# Nanobody substitutions against a YolD-like protein from Cohnella

The surface that this nanobody covered on its target, a YolD-like family protein from Cohnella, combined helices with neighbouring strands and loops. Aliphatic and aromatic side chains made up much of it, with charged residues among them. Every structure and outcome described here was computed, and none was measured in a laboratory.

Target sequence: MRDGSEGKARGDSEFPGLDPQVWEEILRVLLESYGHQTEARFQLYDPFEDCAVIGVVERVDPYNRTFTVDGERFKMVDIIGATVV

Starting nanobody (VHH) sequence: EVQLVESGGGVVQPGRSLRLSCAASGFTSLLYVDHWVRQAPGKGLEWIGNILVSIDTNYNPSLKSLVTISRDDSTNTLYLQMNSLRAEDTAIYYCARIEFELFGPPTEYWGKGTLVTVSS

Predicted complex (target, then binder):
């Protein structure tokens, strides 16, 4: 069965799409924050606002592709940049 | 060419402990979950537990007091410590890795298994 979606291509204007190397860097920061309790900044995609979350990653759920900061759950797919504070 | 290789199986007396190893090589994802699963003769697969990278472990409640899962990141090796072994622990023990992608389904990899026989 072929892929059922025409809109899943990386670089789609409605979905920013990420280079695999950028995703690898985001994961590295996310796991560093989770494993070593390091404060990190995660830039989140939002079409209208500059949106970021800052804090220590408390949980990682690879099956649902989410992470938790300050008790709030976020989607990994929304991360477009990540840095250690 | 990803590879998972179990080792440490063999014949062991009841009441003894045994540590199994699973060496991982060739994997490229940073986000993965490693599992231990066993299959006793004539039975289905029984999940033992898992570990998220090297951080979060979860266990089959019926085995929780008897097993410990750990991981050495420097050698990329997964471990299963089993204590107070009994005849019903005789099984082929498998390690498995699930690698996660941001998009698309996760990928499941299995080792060939290592046989543990608990017998006097």
């Amino acid at each position: 069965m072929r892929d059922g979606s025409e809109g899943k291509a990386r670089g789609d204007s409605e979905f920013p799409g990420l280079d695999p190397q950028v995703w690898e860097e985001i994961l590295r920061v996310l796991l560093e924050s989770y494993g070593h309790q390091t404060e990190a900044r995660f830039q989140l995609y939002d079409p209208f606002e500059d949106c970021a979350v800052i804090g220590v990653v408390e949980r990682v759920d690879p099956y649902n592709r989410t992470f938790t900061v300050d008790g709030e759950r976020f989607k990994m797919v929304d991360i477009i940049g990540a840095t250690v504070v | 060419e990803v590879q998972l290789v179990e080792s440490g199986g063999g014949v062991v007396q009841p009441g003894r402990s045994l540590r199994l190893s699973c060496a991982a090589s060739g994997f490229t994802s940073l986000l993965y979950v490693d599992h231990w699963v066993r299959q006793a003769p004539g039975k289905g697969l029984e999940w033992i537990g898992n570990i998220l990278v090297s951080i979060d472990t979860n266990y089959n409640p019926s085995l929780k007091s008897l097993v410990t899962i750990s991981r050495d990141d420097s050698t990329n090796t997964l471990y299963l410590q089993m204590n107070s072994l009994r005849a019903e622990d005789t099984a082929i023990y498998y390690c498995a890795r699930i690698e996660f992608e941001l998009f698309g389904p996760p990928t499941e990899y299995w080792g060939k298994g290592t046989l543990v026989t608990v017998s006097s």

Residues are numbered sequentially along each chain, without an antibody numbering scheme.

All three binding loops of the starting design reached the target. In CDR1, binder Leu30 lay against the target's helical Glu24, Leu27 and Arg28, and binder Leu31 against Leu27, Pro62 and Met76. In CDR2, Leu52 met target Tyr34, Val60 and Pro62, while Ile55 covered Tyr34 and Gly35.

In CDR3, Phe100 rested on the target's loop residues Pro62 and Tyr63, Leu102 on Trp23, Met76 and Val77, and Phe103 on Phe15 and Val77. Binder Glu101, Leu102 and Gly104 made backbone hydrogen bonds to Arg65, on a target strand.

## Mutant 1: L31I/I98M/L102Q

The predicted grip of the L31I/I98M/L102Q mutant on the target loosened relative to the starting design, which remained the running best. Both replaced leucines had sat on hydrophobic surface around target Met76, whereas Ile98 in CDR3 had only grazed target Tyr63. The mutant could not be placed reliably, so its contacts were unknown and no single substitution could be blamed.

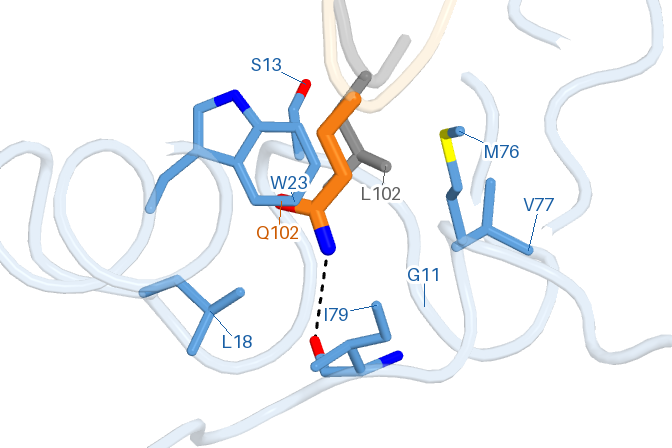
Close-up of L102Q, with the old side chain gray, the new one orange and target residues, including Leu18, Trp23, Met76 and Val77, blue. Only one of the repeated predictions is pictured each time, with dashes for its possible hydrogen bonds; the discussion ignores those that don't recur across predictions.

## Mutant 2: L31F/V33I/H35Y

Benchmarked against the running best, the L31F/V33I/H35Y mutant ranked far lower for predicted binding. Binder Leu31 had fitted against target Leu27, Pro62 and Met76, while Val33 and His35 had brushed target Pro62 and Tyr63, respectively. All three substitutions enlarged CDR1 side chains, so crowding was plausible, but no dependable pose emerged to confirm it.

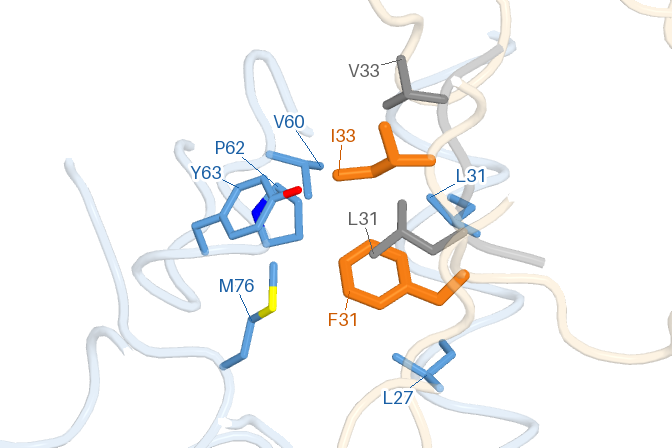
Close-up of L31F/V33I with target Leu27, Leu31, Val60, Pro62, Tyr63 and Met76.

## Mutant 3: I55F

Once I55F was made, the modelled interaction with the target was undermined. Ile55 in CDR2 had lain on the target helix at Tyr34 and Gly35, and the mutant's position on the target was uncertain. Both side chains are hydrophobic, which suggested that shape mattered here: a rigid ring may have fitted less well than a compact, branched group.

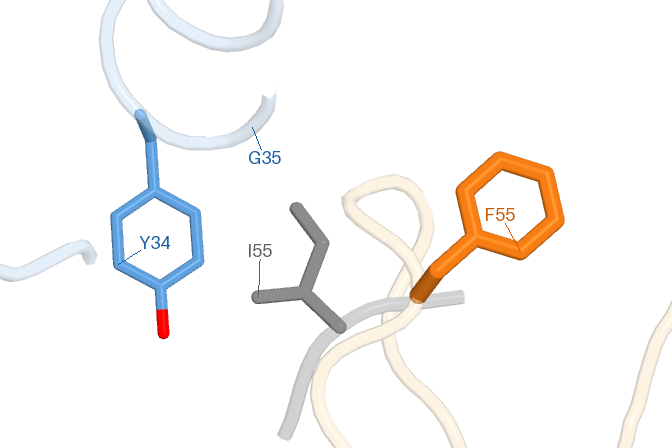
Close-up of I55F with target Tyr34 and Gly35.

## Mutant 4: G104Q

In predicted binding, G104Q versus the running best ended with the advantage to the mutant. Gln104 kept the backbone hydrogen bond that glycine had made to target Arg65, and its side chain added no contact. Elsewhere, binder Asp56 settled against target Tyr34, and binder Ile98 against Tyr63. Replacing a flexible glycine may have shifted how the nanobody sat, but the local contacts did not explain the gain. G104Q was carried forward.

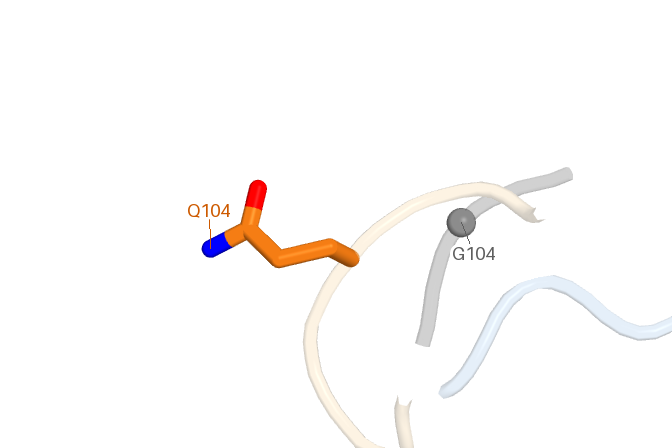
Close-up of G104Q, with no target residue near enough to be drawn.

## Mutant 5: F103T

What F103T did, basically, was leave predicted binding about as it was. In the running best, Phe103 in CDR3 leaned on target Val77, whereas the smaller threonine found no lasting partner. Binder Val53 meanwhile gained contact with the target's Leu31. Either the ring contributed little or the new contact offset its loss. Phe103 was retained.

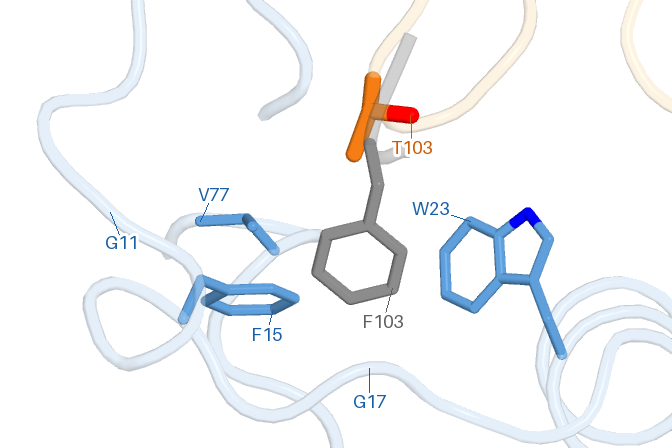
Close-up of F103T with target residues including Phe15, Gly17, Trp23 and Val77.

## Mutant 6: F100I/E101R/L102F

The computed grip of the F100I/E101R/L102F mutant on the target loosened. Binder Ile100 kept target Pro62 but exchanged Tyr63 for Arg65, and binder Ile98 also lost Tyr63. Arg101 preserved the backbone hydrogen bond to target Arg65, Phe102 added target Leu27 to the leucine's former partners, and binder Val33 gained Pro62.

The added packing was evidently not enough. Reduced cover of target Tyr63, or a positive charge placed near Arg65, could have been responsible, but the substitutions were not tested separately.

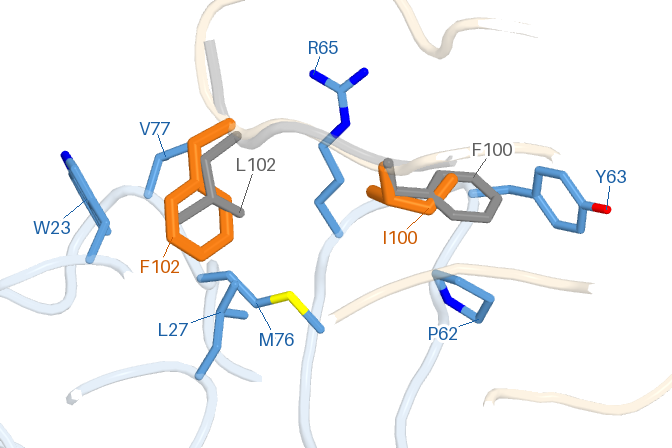
Close-up of F100I/L102F with target Trp23, Leu27, Pro62, Tyr63, Arg65, Met76 and Val77.

## Mutant 7: I55E/I98V/F100E

Set against the running best, the I55E/I98V/F100E mutant ranked far lower for expected binding. Binder Ile55 had covered target Tyr34 and Gly35, Ile98 had met Tyr63, and Phe100 had spanned Pro62 and Tyr63. No trustworthy arrangement of the new complex was found. Burying carboxylates at two hydrophobic contacts was probably costly, although the shortening at position 98 could also have contributed.

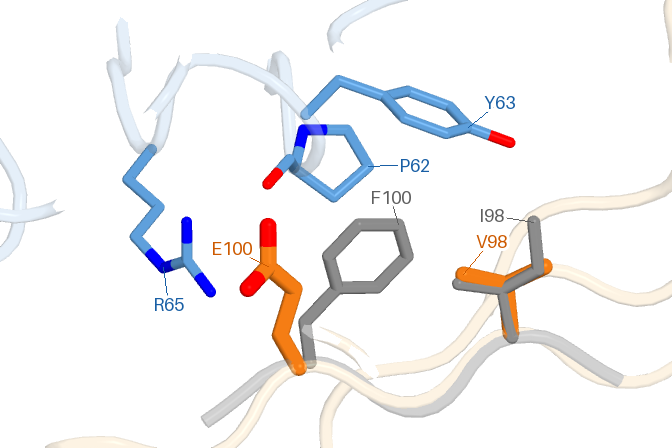
Close-up of I98V/F100E, laid onto the earlier design's pose, with target Pro62, Tyr63 and Arg65.

## Mutant 8: L102Q

Once L102Q was made alone, the predicted interaction was preserved much as in the running best. Leu102 had touched target Trp23, Met76 and Val77. Glutamine kept only Trp23 of these and made a backbone hydrogen bond to Arg65, apparently an even trade of nonpolar for polar contact. The substitution was not carried forward.

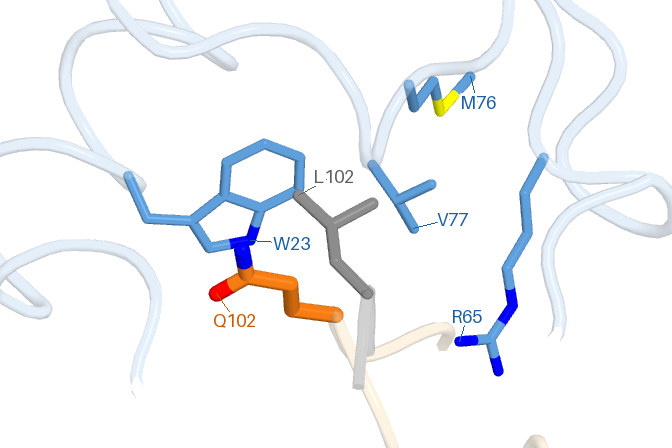
Close-up of L102Q with target Trp23, Arg65, Met76 and Val77.

## Mutant 9: L31T

L31T versus the running best gave a large advantage in predicted binding to the running best. There, binder Leu31 sat against target Pro62 and Met76, whereas the mutant had no well-defined binding position. Threonine is shorter, polar and branched close to the backbone, so it probably could not fill this nonpolar site. The poorer results of the mutants carrying isoleucine or phenylalanine here were consistent with a preference for leucine, though both included other substitutions.

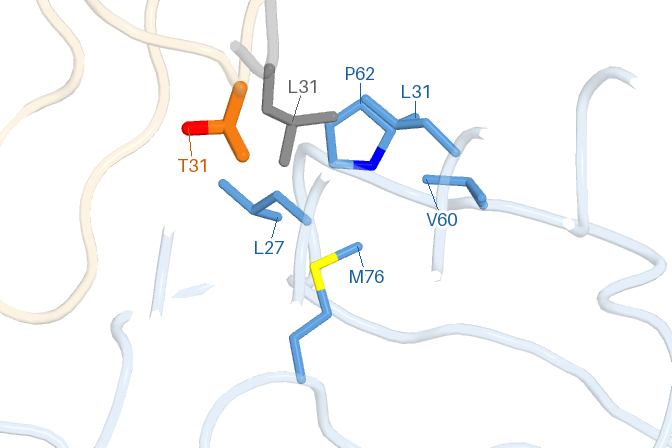
Close-up of L31T, superimposed on the earlier design's pose, with target Leu27, Leu31, Val60, Pro62 and Met76.

## Mutant 10: V53L

In essence, V53L left modelled binding where it was. Val53 in CDR2 had scarcely reached the target's helical Leu31, and the longer leucine rested against it. However, binder Leu30 lost target Glu24, Ile55 lost Gly35, and Asp56 lost Tyr34. The gain and losses may have cancelled, and Val53 stayed.

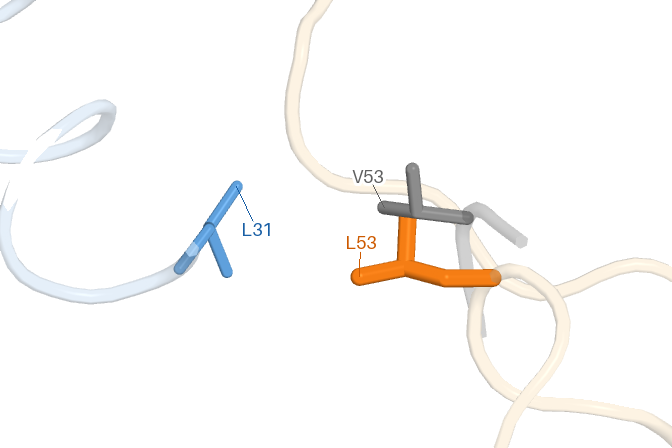
Close-up of V53L with the target's Leu31.

## Mutant 11: E101T

The expected grip of the E101T mutant neither tightened nor loosened appreciably. Threonine made the same backbone hydrogen bond to target Arg65 as glutamate had. This suggested that the CDR3 position worked through its main chain and did not need a negative charge. The running best was unchanged.

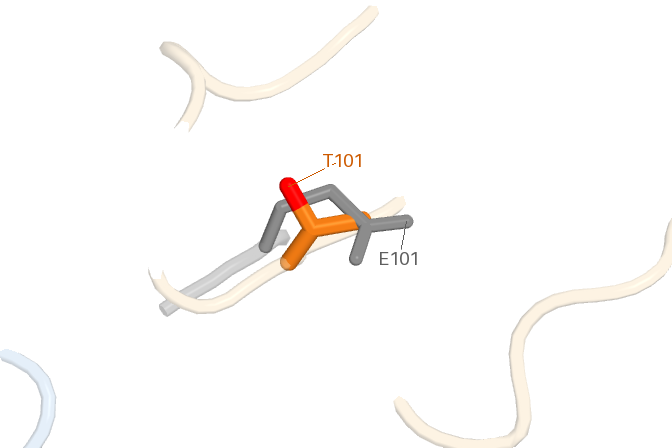
Close-up of E101T, with no target residue close enough to appear.

## Mutant 12: L30K

Benchmarked against the running best, the L30K mutant ranked far lower for computed binding. Leu30 in CDR1 had lain along target Glu24, Leu27 and Arg28, and the mutant could not be positioned with confidence. Nearby Glu24 might seem to invite a lysine, but charged residues also have nonpolar stems on which leucine can rest. Lysine probably sacrificed that fit while bringing a like charge near Arg28.

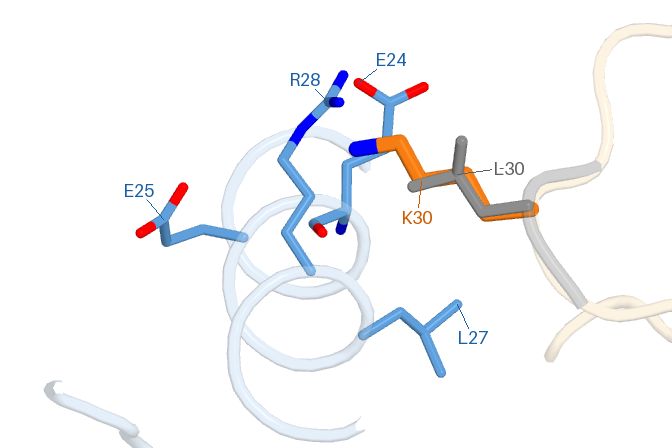
Close-up of L30K, overlaid on the earlier design's pose, with target Glu24, Glu25, Leu27 and Arg28.

## Mutant 13: I98E

Once I98E was made, the predicted interaction with the target was strengthened. Ile98 in CDR3 had offered target Tyr63 only nonpolar contact, whereas glutamate both lay against it and formed a hydrogen bond. A carboxylate is a good acceptor for a tyrosine hydroxyl, which plausibly explained the gain. Binder His35 lost its own hydrogen bond to Tyr63, and binder Val53 gained contact with target Leu31. I98E joined G104Q in the running best.

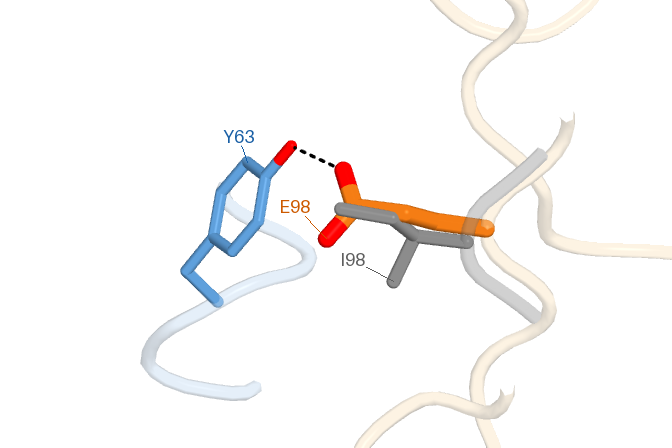
Close-up of I98E with target Tyr63.

## Mutant 14: L102Q in the I98E/G104Q background

L102Q versus the new running best was roughly a tie in predicted binding. Glutamine again kept target Trp23, gave up Met76 and Val77, and made a backbone hydrogen bond to Arg65. This time it also hydrogen-bonded to the backbone of Leu18, in a target loop. The polar contacts seemed only to compensate for the lost packing, and Leu102 remained in place.

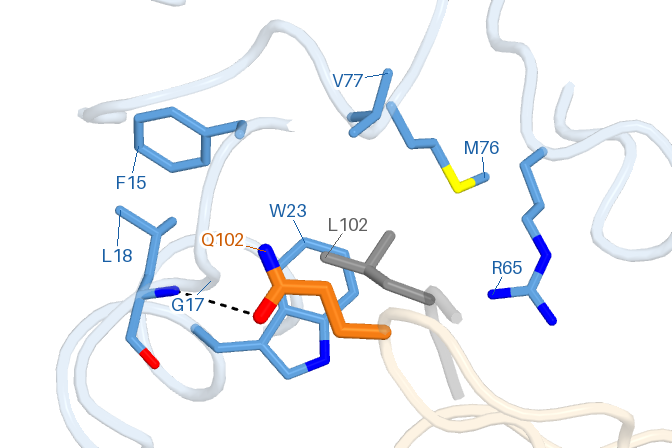
Close-up of L102Q with target residues including Leu18, Trp23, Arg65, Met76 and Val77.

## Mutant 15: E98I/E101G/F103G

What E98I/E101G/F103G did was sharply reduce predicted binding. Ile98 still touched target Tyr63 but lacked the hydrogen bond. Gly101 kept its backbone bond to target Arg65, while Gly103 lost Val77 and only skimmed Arg65. Binder Leu102 also slipped from target Met76.

Undoing the favorable I98E probably accounted for part of the drop. Positions 101 and 103 had each tolerated threonine, but two glycines may have made CDR3 too flexible. The share of each substitution was unresolved, and none was kept.

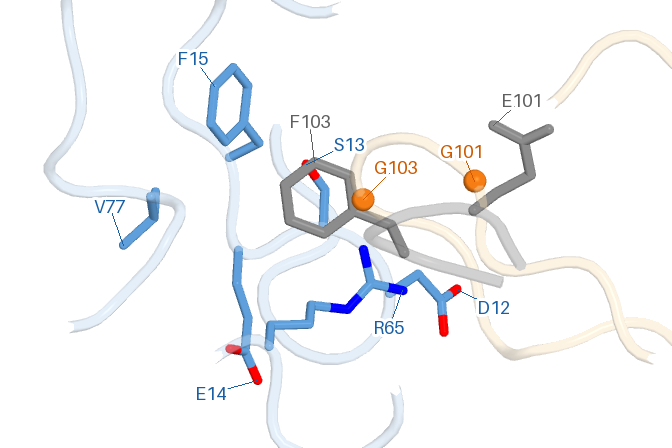
Close-up of E101G/F103G with target Asp12, Ser13, Glu14, Phe15, Arg65 and Val77.

## Mutant 16: D56S/L102Q/Q104G

The modelled grip of the D56S/L102Q/Q104G mutant on the target tightened, and it became the running best. In CDR2, Asp56 had made only glancing contact with target Tyr34, whereas serine sat against it and formed a hydrogen bond. Gln102 left target Met76 and Val77, lay against Gly17, Leu18 and Trp23, and hydrogen-bonded to the Leu18 backbone. The restored Gly104 kept the backbone bond to target Arg65, which binder Phe100 now also touched.

L102Q alone had twice been neutral, and glutamine had earlier outperformed glycine at position 104. The gain could therefore have come from Ser56 or from the substitutions acting together, and no mutant separated these possibilities.

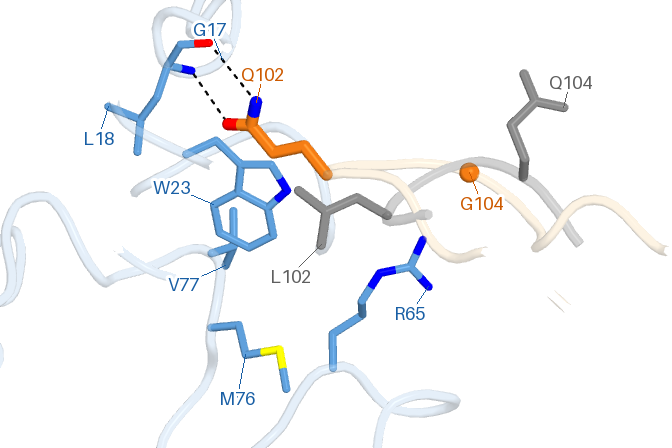
Close-up of L102Q/Q104G with target Gly17, Leu18, Trp23, Arg65, Met76 and Val77.

## The resulting design: D56S/I98E/L102Q

Mutant 16 was the best design overall. With position 104 back at glycine, it differed from the start by D56S/I98E/L102Q. It ranked far above the start for predicted binding, and its interface was modelled with confidence.

Final sequence: EVQLVESGGGVVQPGRSLRLSCAASGFTSLLYVDHWVRQAPGKGLEWIGNILVSISTNYNPSLKSLVTISRDDSTNTLYLQMNSLRAEDTAIYYCAREEFEQFGPPTEYWGKGTLVTVSS

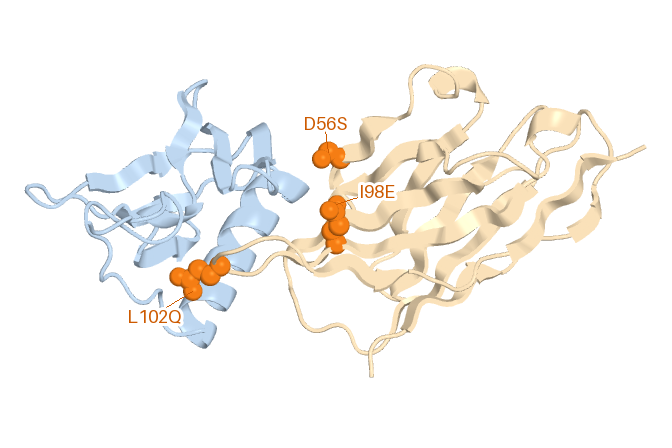
The whole final complex, with the target pale blue, the binder pale orange and the side chains changed by D56S/I98E/L102Q as orange spheres.

## What the predictions favored for this target

The predictions favored a hydrophobic foundation in CDR1 and CDR2. Single substitutions supported binder Leu30 on the helix around target Leu27, binder Leu31 against Pro62 and Met76, and Ile55 over Tyr34 and Gly35. Binder Leu52 and Phe100 also lay against target Pro62, although the former was never varied and the latter only in combinations.

Around this foundation, they favored hydrogen-bonding partners for the target's tyrosines. Binder Glu98 facing Tyr63 had the clearest support, while Ser56 facing Tyr34 was supported only as part of a group. In CDR3, positions 101 and 104 held target Arg65 through the backbone, and position 102 accepted either leucine or glutamine beside target Trp23. Threonine at 101 or 103 and leucine at 53 made little difference.

The predictions argued against lysine at binder position 30, threonine at 31 and phenylalanine at 55. With less certainty about the individual causes, they also disfavored enlarging several CDR1 residues together, placing glutamates at 55 and 100, and introducing glycines at both 101 and 103.